# Reshaping a nanobody against the quinol monooxygenase YgiN

The starting design is a 121-residue nanobody that sits on a mostly helical patch of the bacterial quinol monooxygenase YgiN. Every binding outcome here is inferred from computed structures, and nothing is measured.

Target sequence: MAQTSTAPVVRMAELEIDPAQLDAYTALLTEEIEASVRIEPGVLALNAVAVKGSPNQIRILEVYADQAAYEAHLKTPHFLKYKSGTAAMVRSLRLIETDPVMLCSKPGKGADACSPATR

Starting design: QVQLVETGGGLVQPGGSLRLSCTASGFTFIDDVMNWVRQAPGKGLEWLSSIFGKEGKTTYADSVKGRFTISRDNAKNTLYLQMNSLQPDDTAVYFCARLVQDDWDNFYMYWGQGTQVTVSS

Folding the sequences together gives this model.
């Protein structure tokens, strides 16, 4: 058996952020996402949104090329900076492993890069 | 029982230096991410620096990069923060903190009790 898992790792993170620290959290999150997508070829997508009307309720869809890419991501300096820096800001976190039904985006638009934190 | 104890705080004049120590017991931290975090009066917690991995890779917040240096002595189970060019805005309680990953990739932070640093003329 020479085959290792090559299936994408797809996760949904559901976070509740301390509202008083939401701006600081968002700054760390956007730095981490930008660095991950730019530096790690195995990080295929990190899309973070806030629920309308509940801005401290964050949802992140995470797509990694395979299990090895996911495990490497958890050891990067930019990920660990984010986890360490936001630990006191996160009231709750739920990580949901998923099986993709369909993952699509348009080439050459938005998909070229993450939006900068100050756009 | 896991414990983190910070020492080395005190009163220092602007432009001065201090070295903080954090001694860990109940675990060995070569495989853990160790952190320094501070809380200025009336403010929230501010992450400052991390050291992680067997190679001792380090990261810093922009506010302290170039002035503060994190290091560790694994044989003594001790984490250090060398703080140079201190200014009144650096006045805070400084915490040692351990980031732990469990078998399900959940991350937990364990905190020491903190040591006071006051930068004042």
């Amino acid at each position: 058996m020479a085959q290792t898992s090559t299936a994408p790792v797809v996760r949904m993170a559901e976070l509740e952020i301390d509202p008083a620290q939401l701006d600081a959290y968002t700054a760390l999150l956007t730095e981490e996402i930008e660095a991950s997508v730019r530096i790690e070829p195995g990080v295929l997508a990190l899309n973070a949104v806030a629920v309308k009307g509940s801005p401290n309720q964050i949802r992140i869809l995470e797509v990694y090329a395979d299990q090895a890419a996911y495990e490497a991501h958890l050891k990067t300096p930019h990920f660990l900076k984010y986890k360490s820096g936001t630990a006191a800001m996160v009231r709750s976190l739920r990580l949901i492993e998923t099986d993709p039904v369909m993952l699509c985006s348009k080439p050459g638009k938005g998909a070229d890069a993450c939006s900068p934190a100050t756009r | 029982q896991v414990q983190l104890v910070e020492t080395g705080g005190g009163l220092v004049q602007p432009g001065g230096s201090l070295r903080l120590s954090c001694t860990a017991s109940g675990f060995t931290f070569i495989d853990d991410v160790m952190n320094w975090v501070r809380q200025a009066p009336g403010k929230g917690l501010e992450w400052l620096s991390s050291i992680f991995g067997k190679e001792g890779k380090t990261t810093y917040a922009d506010s302290v990069k170039g002035r503060f240096t994190i290091s560790r002595d694994n044989a003594k189970n001790t984490l250090y923060l060398q703080m140079n060019s201190l200014q009144p805005d650096d006045t805070a309680v400084y915490f040692c903190a351990r980031l732990v990953q469990d078998d399900w990739d959940n991350f937990y932070m364990y905190w020491g009790q903190g040591t006071q640093v006051t930068v004042s003329s």

Numbering runs sequentially along each chain, without an antibody scheme, and residues are the binder's unless marked as the target's.

In CDR1, Val33 touches target Leu80 and Asn35 hydrogen-bonds to target Ser84. Phe52 of CDR2 rests on target Pro77 and Leu80. Framework Leu45 meets target Ala88, while Trp47 covers target Lys81, Ser84 and Gly85. CDR3 sets Leu99, Asp105, Phe107 and Met109 along the target stretch from Leu74 to Ala87.

## Glutamine in place of Asn35, arginine in place of Ser50

Asn35 hydrogen-bonds to target Ser84, which Ser50 of CDR2 grazes. Would this be an affinity-maturing change?

Result: No, it sharply erodes predicted affinity. No reliable pose emerges, perhaps because the longer side chains crowd the helix.

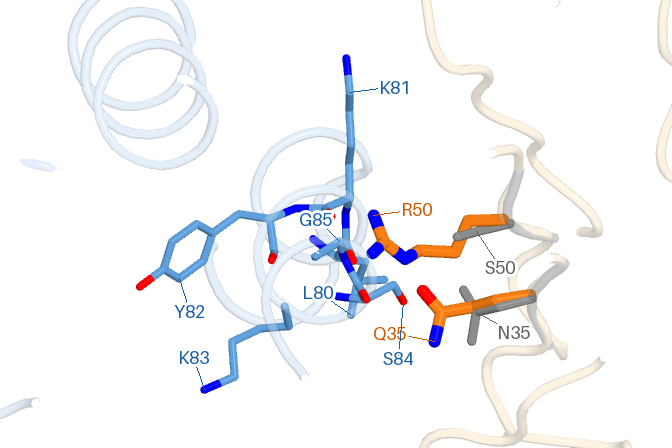
Gln35 and Arg50 are overlaid on the parent's pose near target Ser84, with old side chains gray, new ones orange and target residues blue. Dashes in these pictures mark polar contacts in a single prediction; only those that persist from model to model count as bonds in the text.

## Aspartate in place of Asn35, histidine in place of Phe52

Asn35 bonds to target Ser84, and Phe52 covers target Pro77 and Leu80. Does this variant outperform the parent sequence?

Result: No, it is predicted to underperform. Its placement is uncertain, and added charge and polarity may suit this partly nonpolar surface poorly.

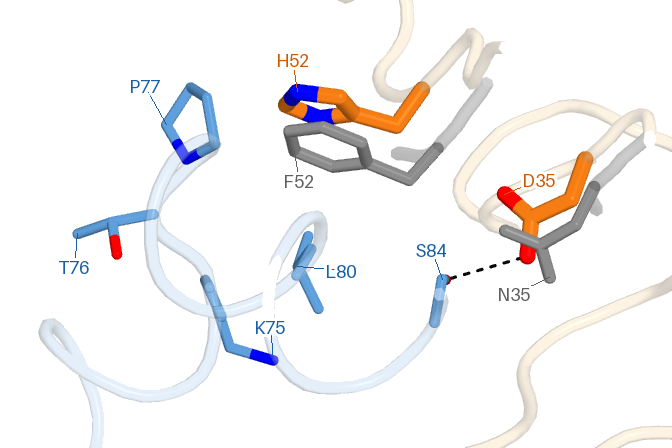
Asp35 and His52 appear with target Pro77, Leu80 and Ser84.

## Arginine in place of Asn35, valine in place of Phe52

The same contacts with target Ser84, Pro77 and Leu80 are involved. Is binding up, down or flat?

Result: Far down in the prediction, without a dependable pose. Arginine may be too bulky, and valine too short.

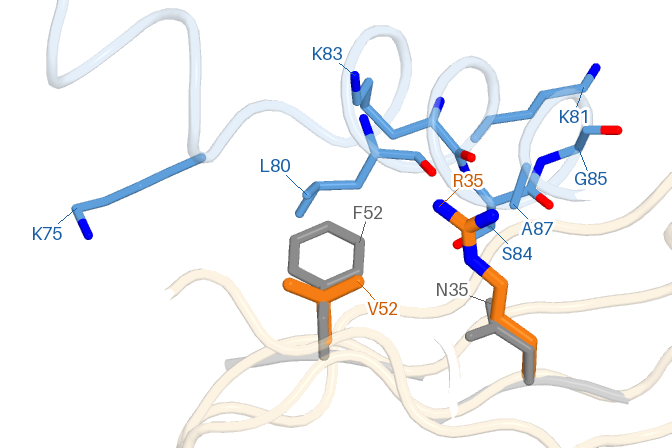
Arg35 and Val52 are overlaid on the parent's pose near target Leu80 and Ser84.

## Isoleucine in place of Leu99, lysine in place of Asp105

In CDR3, Leu99 lies against target Lys83 and Asp105 against target Leu74. What is the binding outcome?

Result: A predicted reduction. With no trustworthy pose, both the altered branching and the charge reversal remain possible causes.

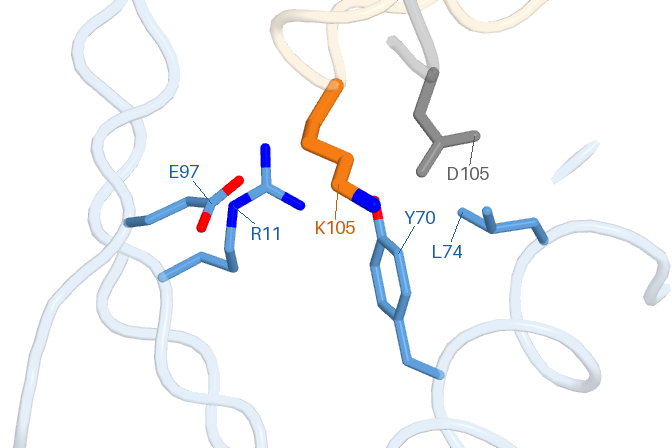
Lys105 appears with target Arg11, Tyr70 and Leu74.

## Lysine in place of Leu99, phenylalanine in place of Asn106

Leu99 touches target Lys83, while Asn106 of CDR3 has no lasting contact. How should complex formation respond?

Result: It is predicted to be strongly disfavoured. The binder finds no clear position, possibly because Lys99 repels target Lys83.

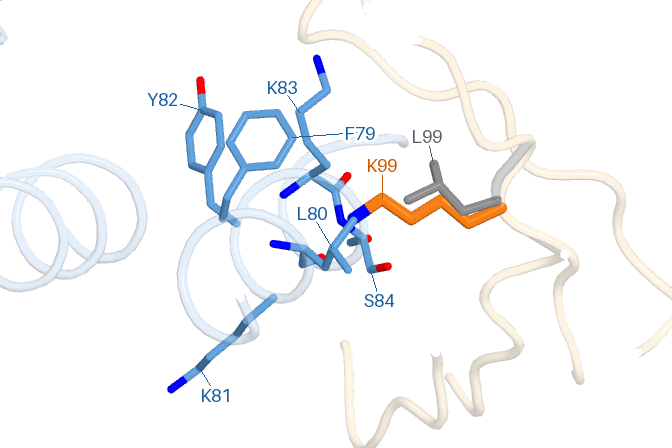
Lys99 is overlaid on the parent's pose near target Lys83.

## Serine in place of Thr28, methionine in place of Phe52

Thr28 of CDR1 makes no consistent contact, and Phe52 rests on target Pro77 and Leu80. Would these substitutions mature affinity?

Result: Yes, predicted affinity improves, and this becomes the parent sequence. Met52 keeps both contacts, while Ser28 gains none. A flexible nonpolar chain may fit better than a rigid ring, though neither substitution is tested alone.

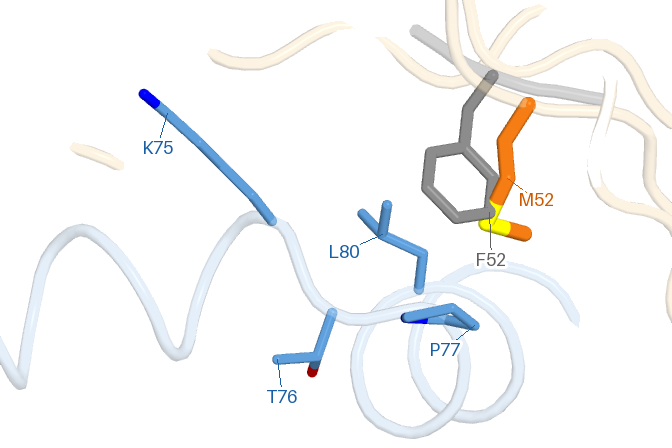
Met52 appears with target Pro77 and Leu80.

## Histidine in place of Leu99, isoleucine in place of Asp105

Leu99 meets target Lys83. In this parent, Asp105 touches target Tyr70 and Leu74 and hydrogen-bonds to the tyrosine. Is it correct that the variant outperforms its parent?

Result: Incorrect; it is predicted to underperform badly, with no settled pose. Isoleucine's side chain cannot form that hydrogen bond, which may contribute.

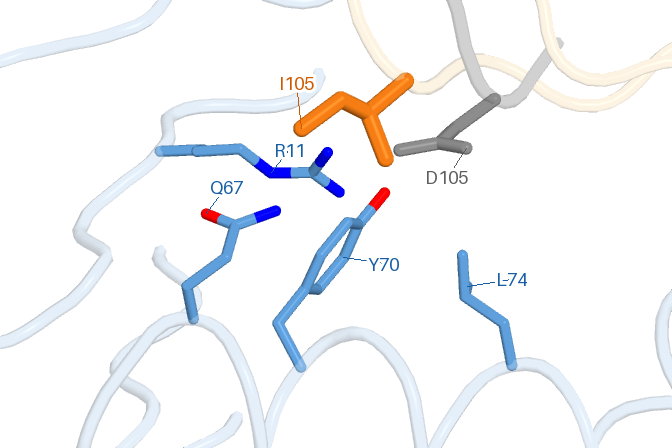
Ile105 appears with target Tyr70 and Leu74.

## Valine in place of Phe29, asparagine in place of Asp32

Neither CDR1 residue touches the target consistently. Is binding up, down or flat?

Result: Up in the prediction, and both substitutions carry forward. The new residues also lack steady contacts, so the interface does not explain the gain.

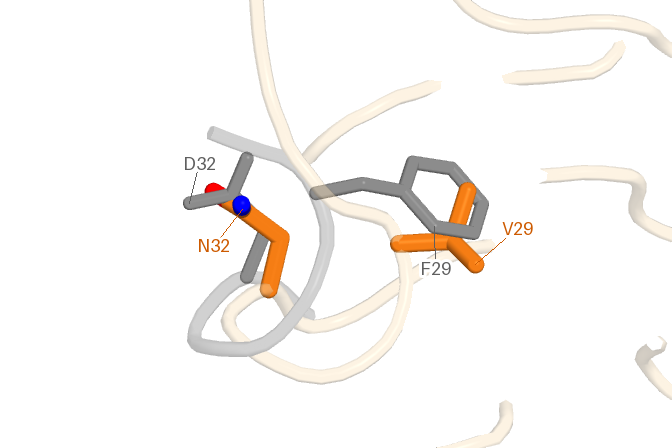
Val29 and Asn32 appear with no target residue close enough to draw.

## Glutamate in place of Leu99, threonine in place of Asp105

Leu99 leans on target Lys83, and Asp105 bonds to target Tyr70. What happens to binding?

Result: A large predicted reduction, with no credible pose. Glutamate could in principle pair with the lysine, but burying its charge or losing Asp105 may cost more.

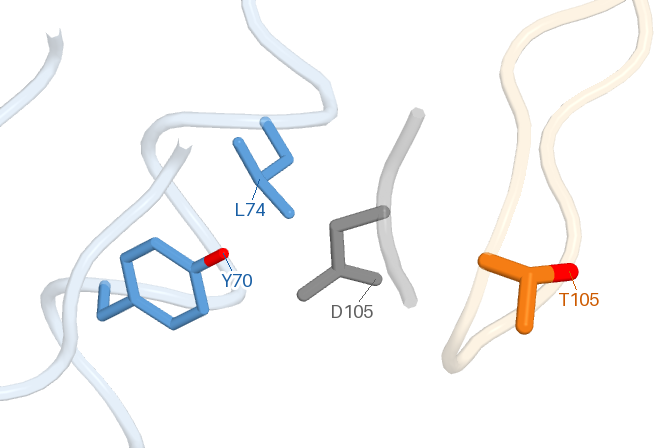
Thr105 is overlaid on the parent's pose near target Tyr70 and Leu74.

## Valine in place of Met52, isoleucine in place of Trp104

Met52 spans target Pro77 and Leu80, while Trp104 of CDR3 brushes target Leu95. What is the effect on complex formation?

Result: It is predicted to be disfavoured, although Ser50 gains a hydrogen bond to target Ser84. Ile104 only grazes target Arg11 and Leu95. Val52 keeps target Leu80 but loses the proline, suggesting that reach matters.

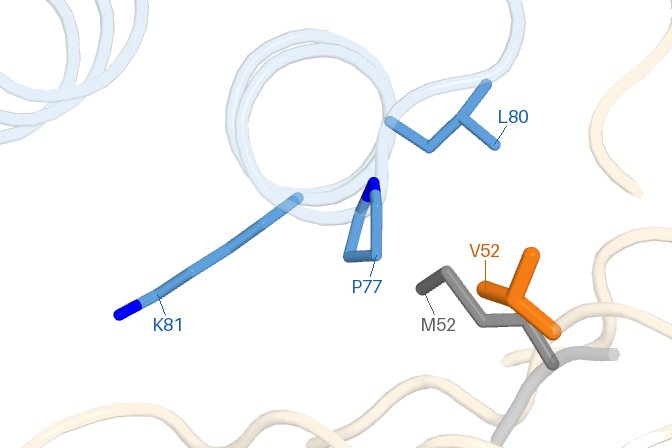
Val52 appears with target Pro77, Leu80 and Lys81.

## Methionine in place of Lys57, aspartate in place of Phe107

Lys57 of CDR2 touches target Pro77, and Phe107 nestles against target Phe79 and Lys83. Is this an affinity-maturing change?

Result: No, predicted affinity falls steeply. Met57 keeps the proline contact, but Asp107 holds only target Lys83, and Asp105 trades packing against target Tyr70 for target Leu95. Lost aromatic packing is a likely cause.

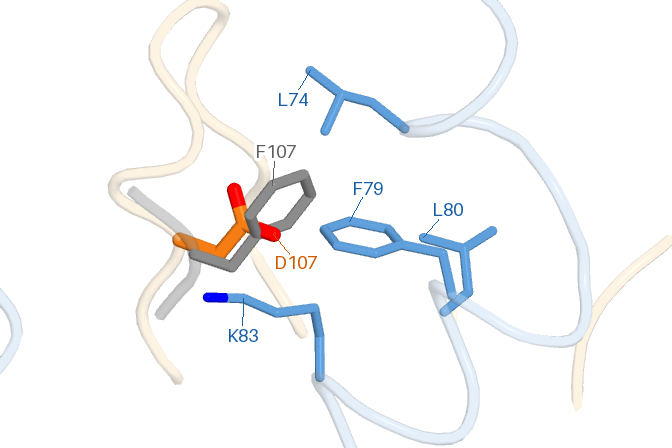
Asp107 appears with target Phe79 and Lys83.

## Tyrosine in place of Thr59, arginine in place of Leu99

Thr59 of CDR2 contacts target Lys81, and Leu99 contacts target Lys83. Does this variant outperform the parent sequence?

Result: No, it is predicted to fall far behind, and its pose is unresolved. Added bulk at either site, or positive charge near the lysines, may be responsible.

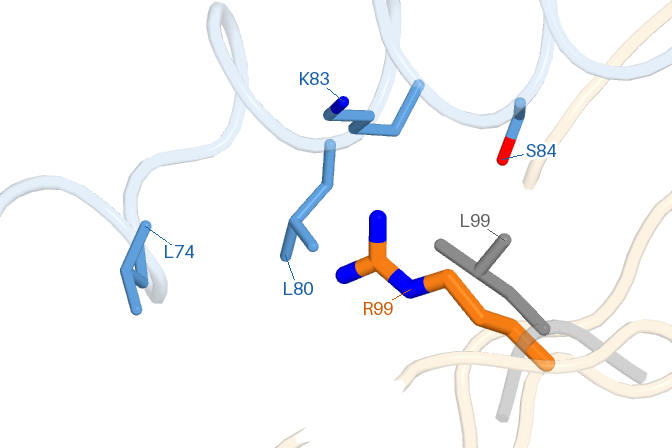
Arg99 is overlaid on the parent's pose near target Leu80 and Lys83.

## Valine in place of Leu99, tyrosine in place of Asp105

Leu99 adjoins target Lys83, while Asp105 engages target Tyr70 and Leu74. Does binding go up, go down or stay flat?

Result: Sharply down in the prediction, with no convincing placement. Valine may underfill one site while tyrosine overfills the other.

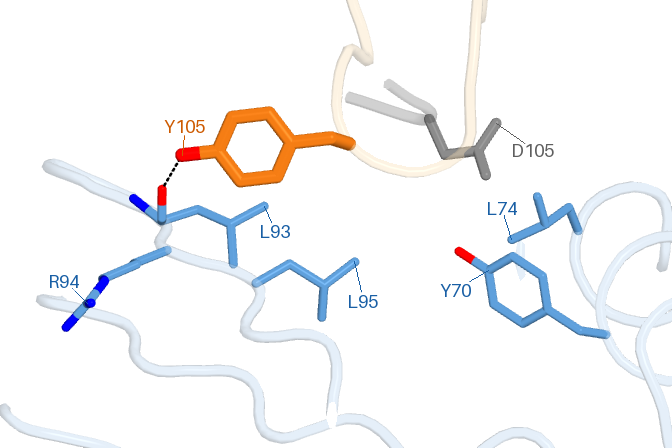
Tyr105 appears with target Tyr70, Leu74 and Leu95.

## Isoleucine in place of Asn35, histidine in place of Phe107

Asn35 bonds to target Ser84, and Phe107 lies against target Phe79 and Lys83. What is the binding outcome?

Result: A large predicted reduction, and the pose shifts. Ile35 merely brushes target Leu80 and Ser84. His107 meets target Tyr70, Leu74 and Leu95, with a backbone hydrogen bond to target Lys83. Met52 and Lys57 leave target Pro77, and Trp47 leaves target Gly85. New contacts elsewhere apparently cannot replace the original anchors.

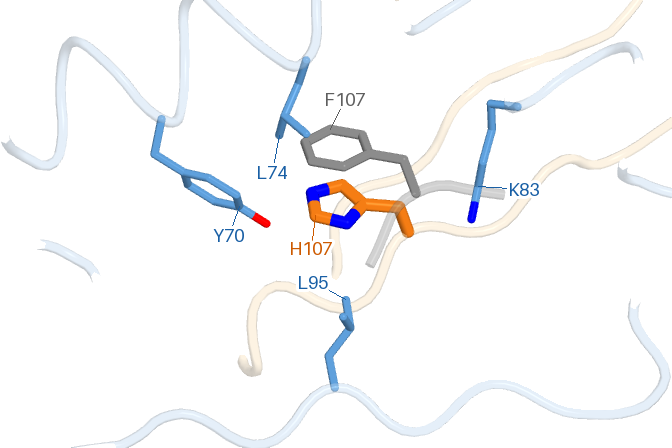
His107 appears with target Tyr70, Leu74, Lys83 and Leu95, with the parent overlaid on the variant's pose.

## Isoleucine in place of Lys57, lysine in place of Gln101

Lys57 rests on target Pro77, and Gln101 of CDR3 skims target Leu74. How should complex formation respond?

Result: It is predicted to be favoured, and both substitutions join the parent sequence. Both positions keep their contacts. Isoleucine may suit the nonpolar proline ring better, but Lys101 could also contribute.

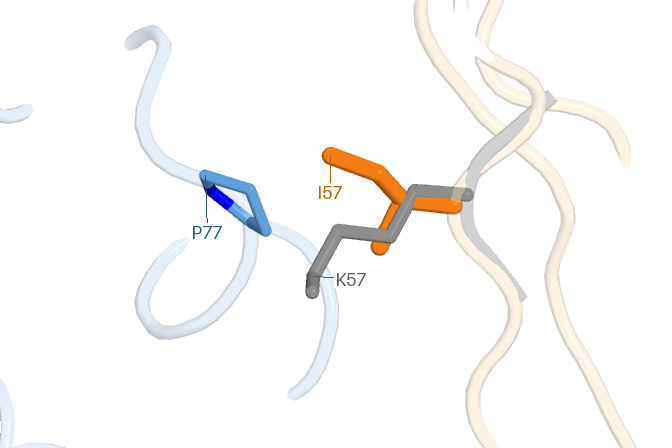
Ile57 appears with target Pro77.

## Isoleucine in place of both Asp105 and Phe107

Asp105 bonds to target Tyr70, and Phe107 touches target Phe79 and Lys83. Would these substitutions mature affinity?

Result: No, they severely erode predicted affinity and leave the pose uncertain. Aliphatic side chains probably cannot stand in for a hydrogen-bond acceptor and an aromatic ring.

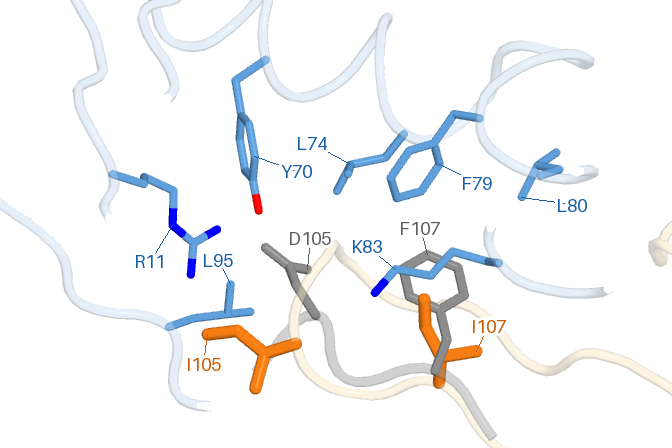
Ile105 and Ile107 are overlaid on the parent's pose near target Tyr70, Phe79 and Lys83.

## Lysine in place of Leu99, leucine in place of Trp104

Leu99 now only grazes target Leu80, Lys83 and Ser84, and Trp104 brushes target Leu95. Is it correct that this variant outperforms its parent?

Result: Incorrect; it is predicted to do far worse, without a reliable pose. Despite the light contacts, position 99 may tolerate charge poorly.

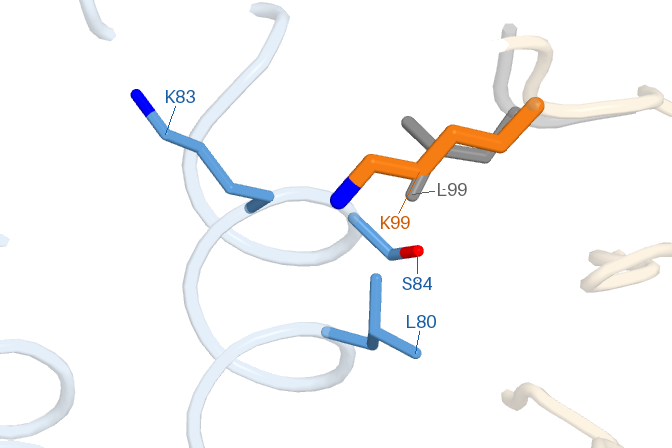
Lys99 is overlaid on the parent's pose near target Leu80, Lys83 and Ser84.

## What does this target want from a binder?

The best design overall is: QVQLVETGGGLVQPGGSLRLSCTASGFSVIDNVMNWVRQAPGKGLEWLSSIMGKEGITTYADSVKGRFTISRDNAKNTLYLQMNSLQPDDTAVYFCARLVKDDWDNFYMYWGQGTQVTVSS

It carries Ser28, Val29, Asn32, Met52, Ile57 and Lys101. It is predicted to bind far better than the starting design, with moderate confidence in the modelled interface.

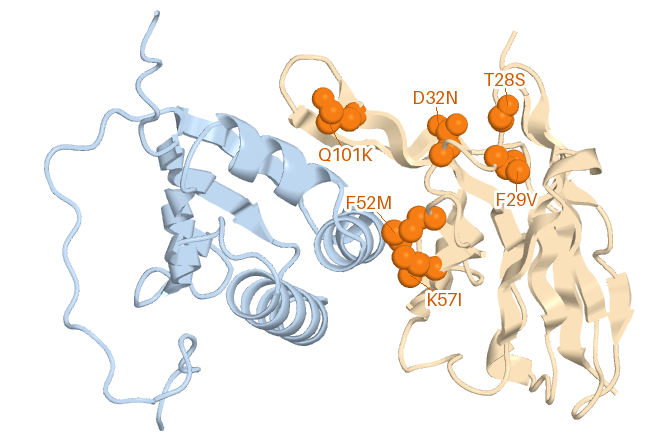
The final complex shows the target in pale blue, the binder in pale orange and the substituted side chains as orange spheres.

The predictions favour nonpolar cover over target Pro77 and Leu80, supplied by Val33, a long, flexible Met52 and Ile57. Leu45, Trp47, Thr59 and Met109 extend the packing along the target from Lys81 to Ala88. The favoured design also keeps two short hydrogen-bonding side chains, Asn35 for target Ser84 and Asp105 for target Tyr70, along with aromatic Phe107 against target Phe79 and Lys83 and a leucine at 99.

The predictions argue against shortening residue 52 to valine and against replacing Asn35, Leu99, Asp105 or Phe107, since every variant that does so loses ground, even with similar side chains. Because the substitutions come in pairs, each single-position preference remains an inference.